Researcher: The target is a bacterial DUF4926 domain-containing protein.

Target sequence: MKLFDVVALTEDLLELKLYRGQVGTIVDQYEPGVFEVEFSNLTGQAYAIETLNANQLMILYHQPIGERTLV

Starting minibinder: SMKIQLANARFLNPVFQAQAEIIREGGDPEKLATLEALRQEGQALYDDTIAREDAGEDVEALEAEFGESIGAVAQKILELLAQ

Here is the predicted structure of the unmutated complex.
């Protein structure tokens, strides 16, 4: 998980009014496994920017390096 | 350029949101196919921009050009969702 990955929440964060499945963009890294995540609407307007742990996130944009699916 | 990478990430964010929305509305295969074509269009713009940066073109000009062209693709995503 790295800077500029696109991620989704794996859990509800009710105190932040954020919910599982909401899509964010990693815009900064504070320390290993701790990221600043920007949540935007479809028009690109950020409605939340939060510091989150890697274990609260799943990567949506990850292209396996050199892999071609042969199955 | 980090600005080009950030702009690409900010484009891919609404792609994933639009995919989820189309699936929630019933998973219309024509809408999903159109969305994938738009994602590929954005990918081609990004790849071209990175190749031109590596070839030594002016980074600030590339940043402005990519921002404009990727924004046009993002607008087509909004139009797809309005159908």
């Amino acid at each position: 998980m790295k800077l500029f990955d696109v991620v989704a929440l794996t859990e509800d964060l009710l105190e932040l009014k954020l919910y599982r499945g909401q899509v964010g963009t990693i815009v900064d890294q504070y320390e290993p496994g701790v990221f600043e995540v920007e949540f935007s609407n479809l028009t690109g307007q950020a409605y939340a920017i939060e510091t989150l742990n890697a274990n609260q996130l799943m990567i949506l944009y990850h292209q396996p390096i050199g892999e071609r699916t042969l199955v | 350029s980090m600005k080009i990478q950030l702009a690409n990430a900010r484009f891919l964010n609404p792609v994933f949101q639009a995919q989820a929305e189309i699936i929630r509305e019933g998973g219309d295969p024509e809408k999903l196919a159109t969305l994938e074509a738009l994602r590929q269009e954005g990918q081609a713009l990004y790849d071209d921009t990175i190749a031109r940066e590596d070839a030594g073109e002016d980074v600030e000009a590339l940043e402005a050009e990519f921002g404009e062209s990727i924004g046009a693709v993002a607008q087509k995503i909004l139009e797809l969702l309005a159908q």

Modeller: Every structure and outcome here is a computed prediction, and none comes from a binding experiment.

Researcher: The first step is A9V/Q43M. The binder's Ala9, in helix 1, packs against target Phe4, while its Gln43, in helix 2, grazes target Tyr61. What happens?

Modeller: It ranks far worse than the start, our reference, and has no reliable pose. Valine may crowd a spot that suits alanine, but the two substitutions can't be separated.

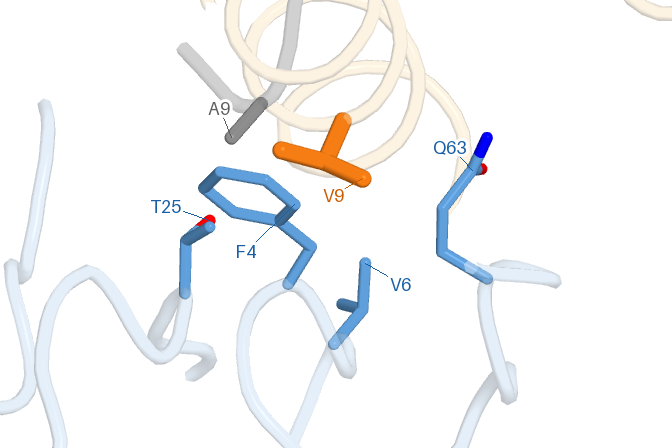
A9V beside target Phe4, Val6 and Thr25, with the old side chain gray, the new orange and target residues blue. Only one of the repeated predictions is pictured each time, with dashes for its possible hydrogen bonds; some don't hold up in repeat predictions, and the text doesn't count them.

Researcher: What about N13K/Q17Y? In binder helix 1, Asn13 hydrogen-bonds to target Thr25. Gln17 lies against target Val23 and Leu42 and hydrogen-bonds to the Ser40 backbone.

Modeller: Far worse, with no dependable placement on the target. Both amides give way to larger groups that probably can't reproduce their hydrogen bonds, though either change could be responsible.

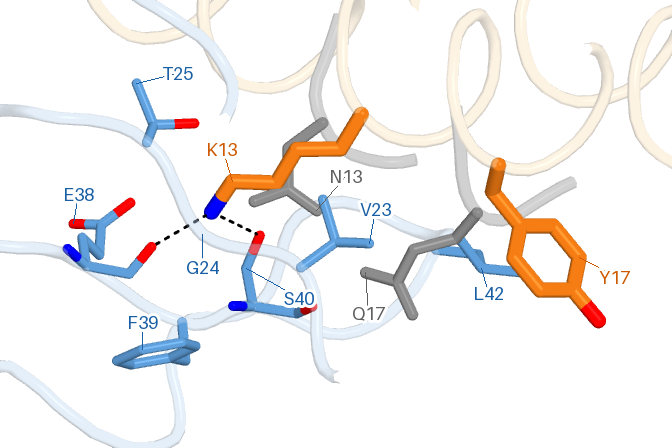
N13K/Q17Y with target Val23, Thr25, Ser40 and Leu42.

Researcher: And L6M/A9K? Both original binder residues rest on target Phe4.

Modeller: The design ranks far worse and finds no convincing pose. Burying a long, charged lysine against that ring could be costly, but methionine may contribute too.

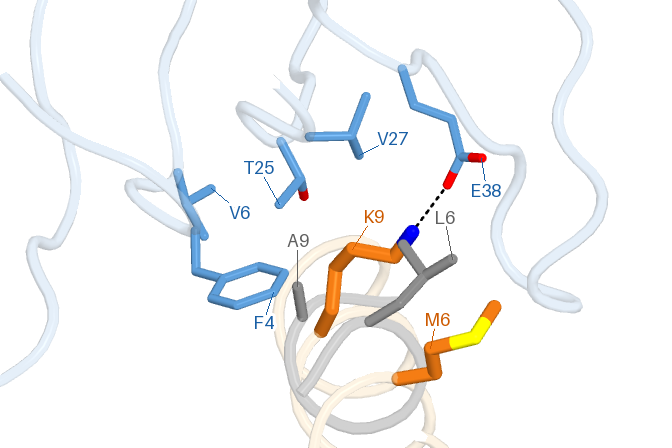
L6M/A9K near target Phe4, Val6 and Thr25.

Researcher: M2Y changes the start of binder helix 1, where Met2 also contacts target Phe4.

Modeller: That ranks better and becomes the reference. Tyr2 keeps the Phe4 contact, adds target Leu3 and hydrogen-bonds to the backbone of target Val27. The gain plausibly comes from combining a broad ring with a hydroxyl that methionine lacks.

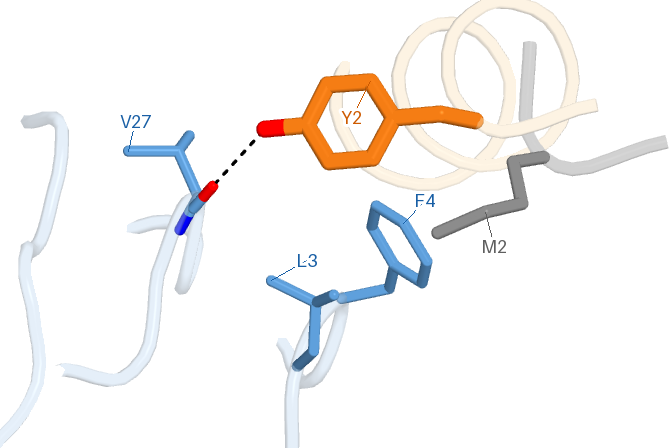
M2Y with target Leu3, Phe4 and Val27.

Researcher: How does D47E/R52E fare? Asp47 and Arg52, in binder helix 2, have no lasting contact with the target.

Modeller: It ranks about the same, so the reference stays. Neither glutamate engages the target, which probably explains why the extra negative charge matters little.

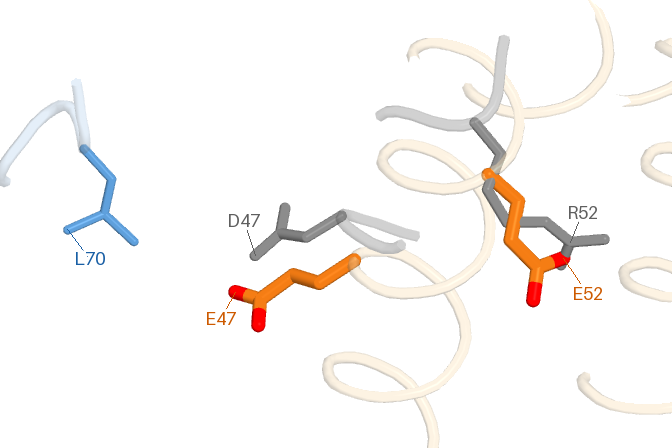
D47E/R52E with target Leu70.

Researcher: Take Q19L/L81I. Binder Gln19, in helix 1, brushes target Gln63, and binder Leu81, in helix 3, sits against target Leu42.

Modeller: The ranking is far worse, and the pose becomes uncertain. Losing a polar group at 19 or altering the branching at 81 might disturb the fit, but neither is isolated.

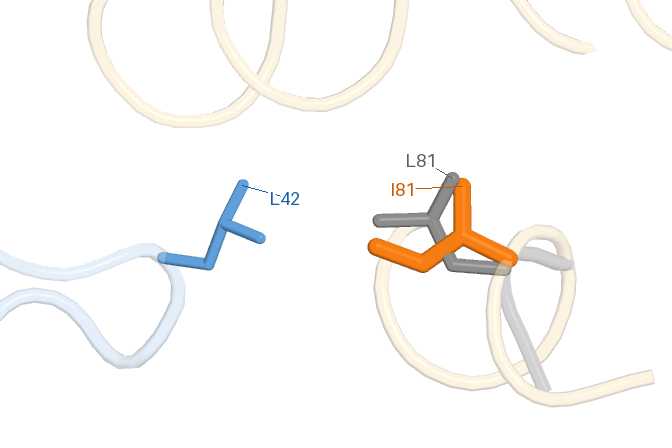
L81I beside target Leu42, with the variant laid onto the earlier design's pose.

Researcher: E41R reverses a charge in binder helix 2, where Glu41 makes no steady target contact.

Modeller: It ranks far worse. Arg41 makes no steady contact either, so the contacts leave this drop unexplained.

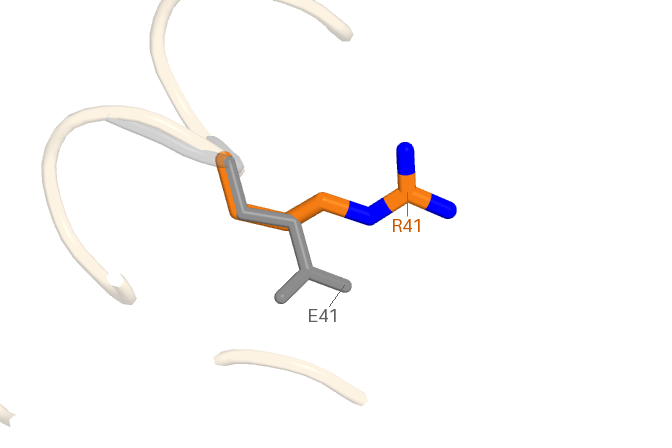
E41R with the old binder laid onto the new pose and no target residue close enough to draw.

Researcher: What does N13K do alone, replacing the binder asparagine that bonds to target Thr25?

Modeller: Again the design ranks far worse, without a trustworthy pose. Lysine is therefore damaging even without Q17Y. This spot on the target's strands seems to suit a short, neutral hydrogen-bonding group better than a long, charged one.

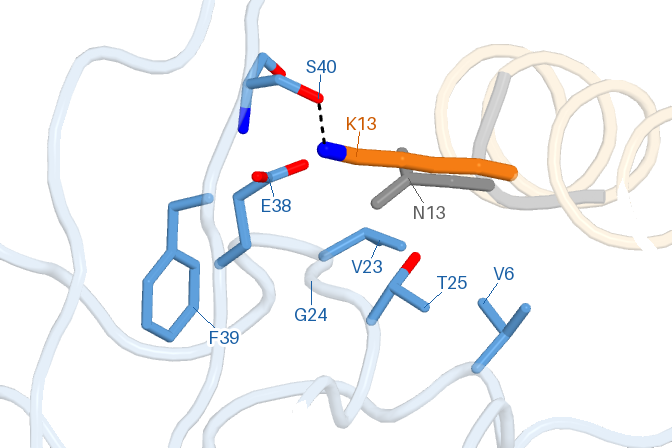
N13K among target Val6, Val23, Thr25 and Glu38.

Researcher: Next is F16I. Binder Phe16, in helix 1, covers target Val6, Leu60, Tyr61 and His62.

Modeller: The ranking is essentially unchanged, and Phe16 stays. Isoleucine reaches the same residues, so an aromatic ring appears optional. Nearby, binder Asn13 gains contact with target Val6, and binder Val15 and Gln19 engage target His62, possibly offsetting the smaller side chain.

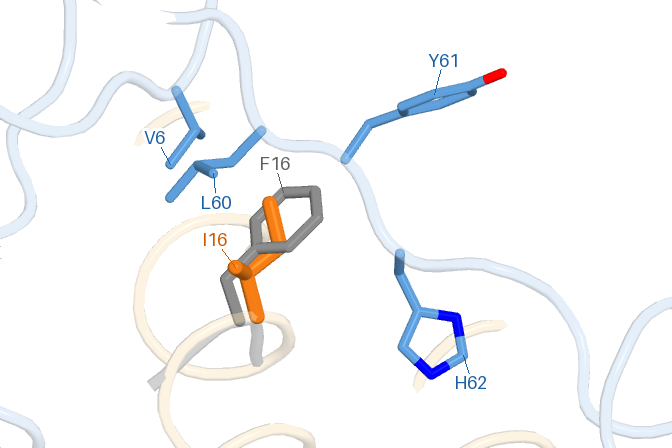
F16I against target Val6, Leu60, Tyr61 and His62.

Researcher: And F16M, at that same patch?

Modeller: That one ranks worse. Met16 holds on to target Val6 and Leu60 but loses Tyr61 and His62. Being hydrophobic seems insufficient: a ring or a branched chain may fill this space better than a slender, flexible one.

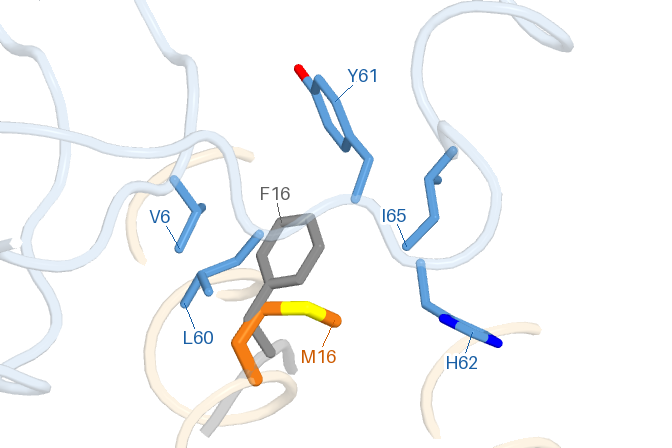
F16M with target Val6, Leu60, Tyr61 and His62.

Researcher: P14V replaces a proline within binder helix 1 that packs against target Leu42.

Modeller: It ranks better and is carried forward. Val14 only skims Leu42, while binder Asn13 gains packing on target Val6. Proline lacks the backbone NH that a helix uses for hydrogen bonding, so valine may help by letting this helix settle more regularly.

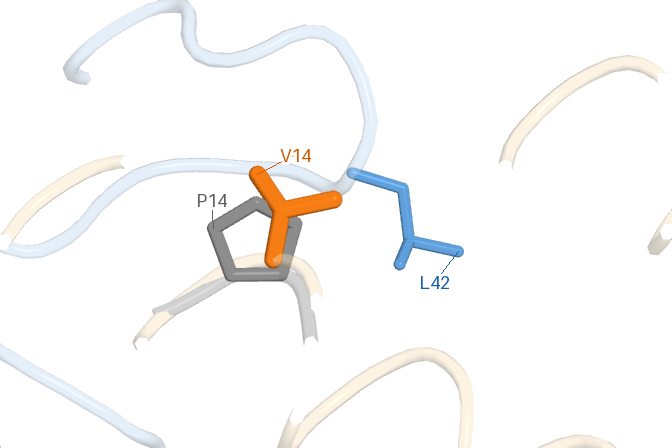
P14V beside target Leu42.

Researcher: What about A18R? Ala18, in binder helix 1, only just reaches target Leu42.

Modeller: Far worse than the reference. Arg18 also makes only glancing contact, and binder Leu78 loses its packing on Leu42. The long side chain may disturb how helices 1 and 3 meet around that target residue.

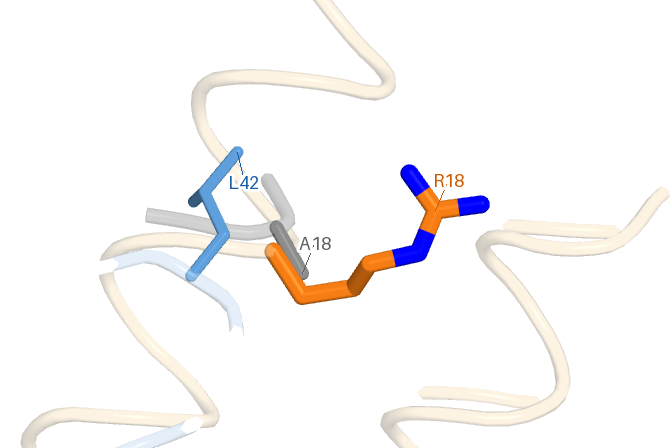
A18R beside target Leu42.

Researcher: In binder helix 2, Arg39 both packs against and hydrogen-bonds to target His62. How does R39W do?

Modeller: It ranks worse. Tryptophan retains the packing but loses the hydrogen bond, suggesting that a flexible, polar side chain suits this target loop better than a rigid ring.

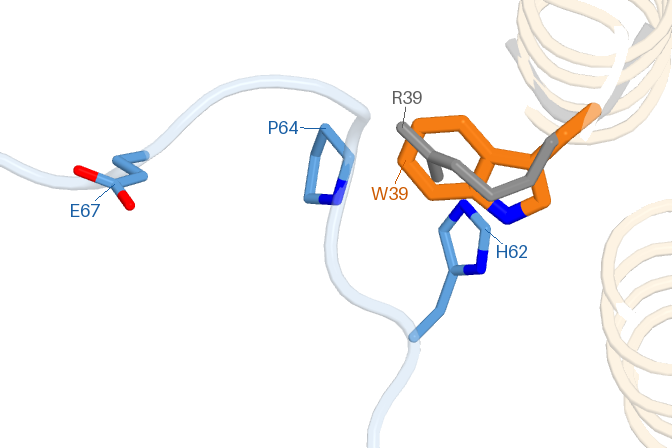
R39W with target His62, Pro64 and Glu67.

Researcher: A18L puts a hydrophobic residue in place of that binder alanine at the edge of target Leu42.

Modeller: The result ranks worse, though less severely than with arginine. Leu18 hardly touches Leu42. Binder Leu78 again loses that contact, and binder Glu36 leaves target Pro64. Since both replacements cost the same Leu78 contact, size is a likely problem at 18.

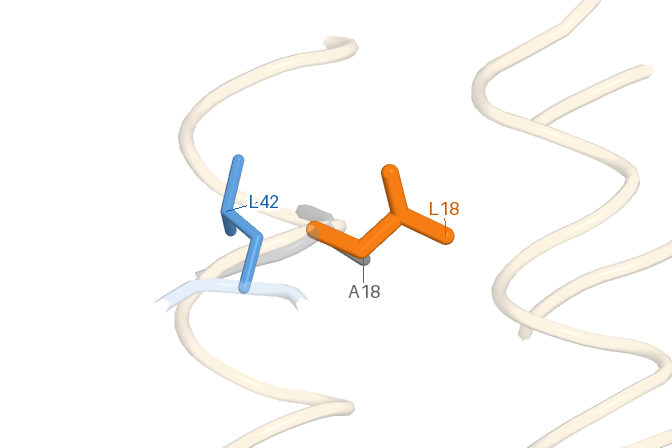
A18L next to target Leu42.

Researcher: E36D shortens a side chain in binder helix 2. Glu36 hydrogen-bonds to target His62, touches Pro64 and lies near the like-charged Glu67.

Modeller: It ranks about level, so Glu36 remains. Aspartate keeps no steady target contact. Either those interactions contribute little, or relief from repulsion balances their loss.

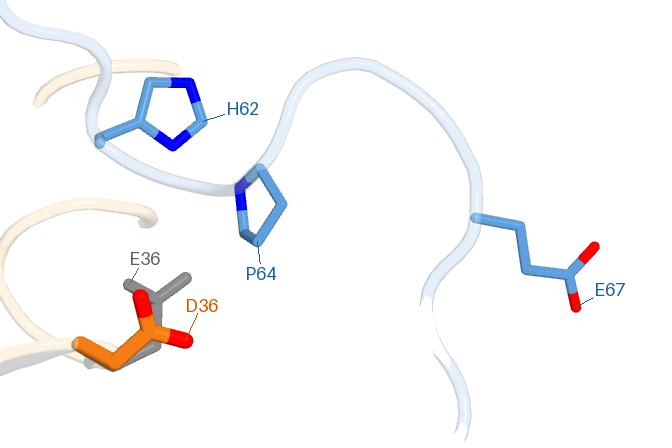
E36D with target His62, Pro64 and Glu67.

Researcher: Consider L78Q/L81V in binder helix 3. Both leucines contact target Leu42, and Leu78 also meets Thr43.

Modeller: There is no real change in rank, and the leucines stay. Gln78 hydrogen-bonds to the Leu42 backbone and packs against Thr43, while Val81 still contacts Leu42. A polar bond may be replacing lost hydrophobic packing. Valine's tolerance here also cautions against blaming branching at 81 for the Q19L/L81I result.

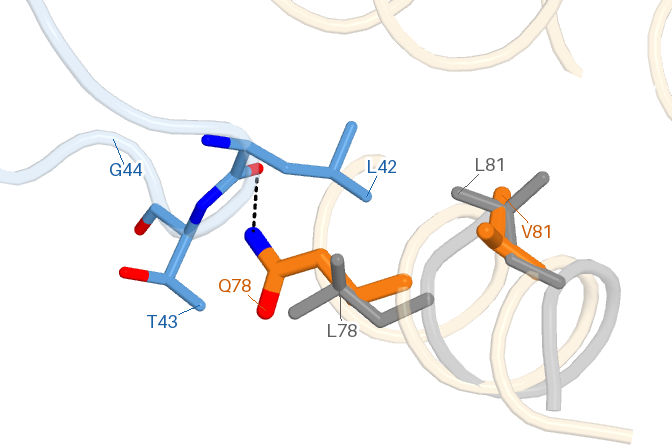
L78Q/L81V with target Leu42, Thr43 and Gly44.

Researcher: How about V15F/V59L? Neither binder valine, in helix 1 or helix 3, contacts the target consistently.

Modeller: The pair ranks better and becomes the reference. Phe15 now packs on target His62, while Leu59 makes no steady contact. Meanwhile, binder Leu6 loses target Val27, binder Glu36 loses target Pro64, and binder Arg39 gives up its hydrogen bond to His62. The new ring contact is a plausible source of the gain, but Leu59 could help within the binder, so neither gets sole credit.

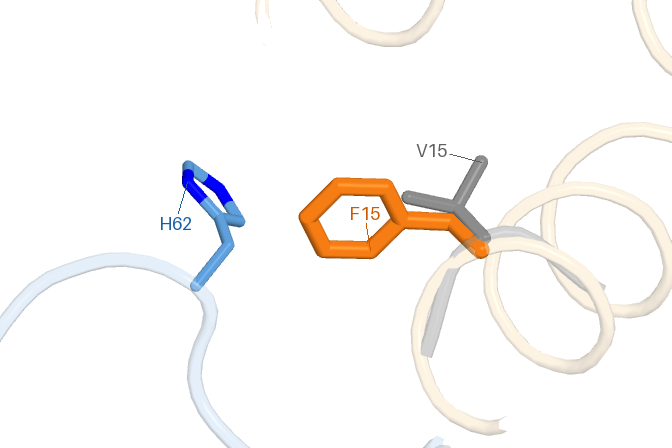
V15F beside target His62.

Researcher: L12E puts a charge in binder helix 1, where Leu12 now lightly touches target Val6.

Modeller: It ranks much the same and isn't kept. Glu12 merely brushes target Val6 and His62, so the position is probably peripheral enough to accept a charge.

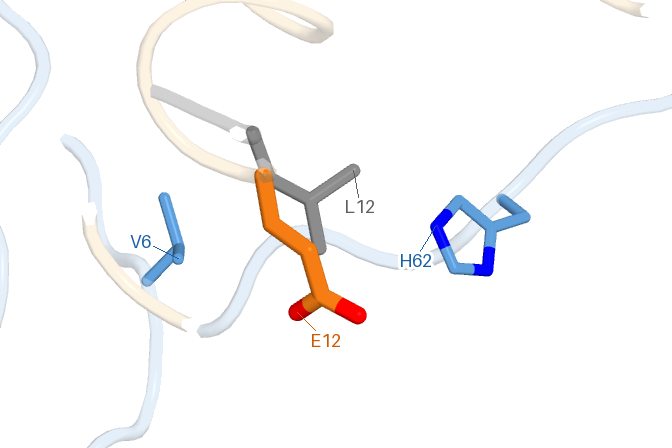
L12E with target Val6 and His62.

Researcher: Which design ranks best overall?

Modeller: The one carrying M2Y/P14V/V15F/V59L. It ranks far better than the start, and its interface is predicted with confidence.

Final sequence: SYKIQLANARFLNVFFQAQAEIIREGGDPEKLATLEALRQEGQALYDDTIAREDAGEDLEALEAEFGESIGAVAQKILELLAQ

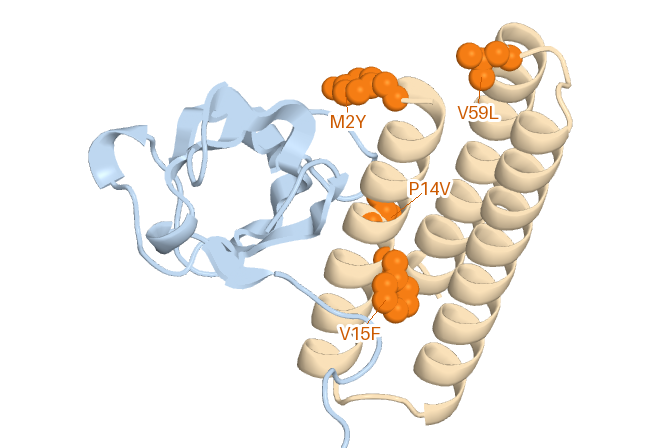
The whole final complex, with the target pale blue, the binder pale orange and side chains that differ from the start as orange spheres.

Researcher: What does this target want from a binder?

Modeller: The predictions favor a helix laid across the target's strands and adjoining loops. Around target Phe4, that means binder Tyr2, which also bonds to the Val27 backbone, along with Gln5, Leu6 and probably a small residue at 9. In the middle, binder Asn13 and Gln17 hydrogen-bond to target Thr25 and the Ser40 backbone, and binder Arg10 forms a salt bridge with target Glu38, though Arg10 is never varied.

Binder position 16 favors phenylalanine or isoleucine over target Val6, Leu60, Tyr61 and His62, with binder Phe15 and Arg39 also packing on His62. From helix 3, binder Leu78 and Leu81 cover the target's Leu42 loop, where a glutamine and valine pair does about as well.

In the binder, the predictions favor valine over proline at 14 and alanine over bulkier residues at 18. They weigh against lysine at 13, methionine at 16, tryptophan at 39 and, for reasons the contacts don't reveal, arginine at 41.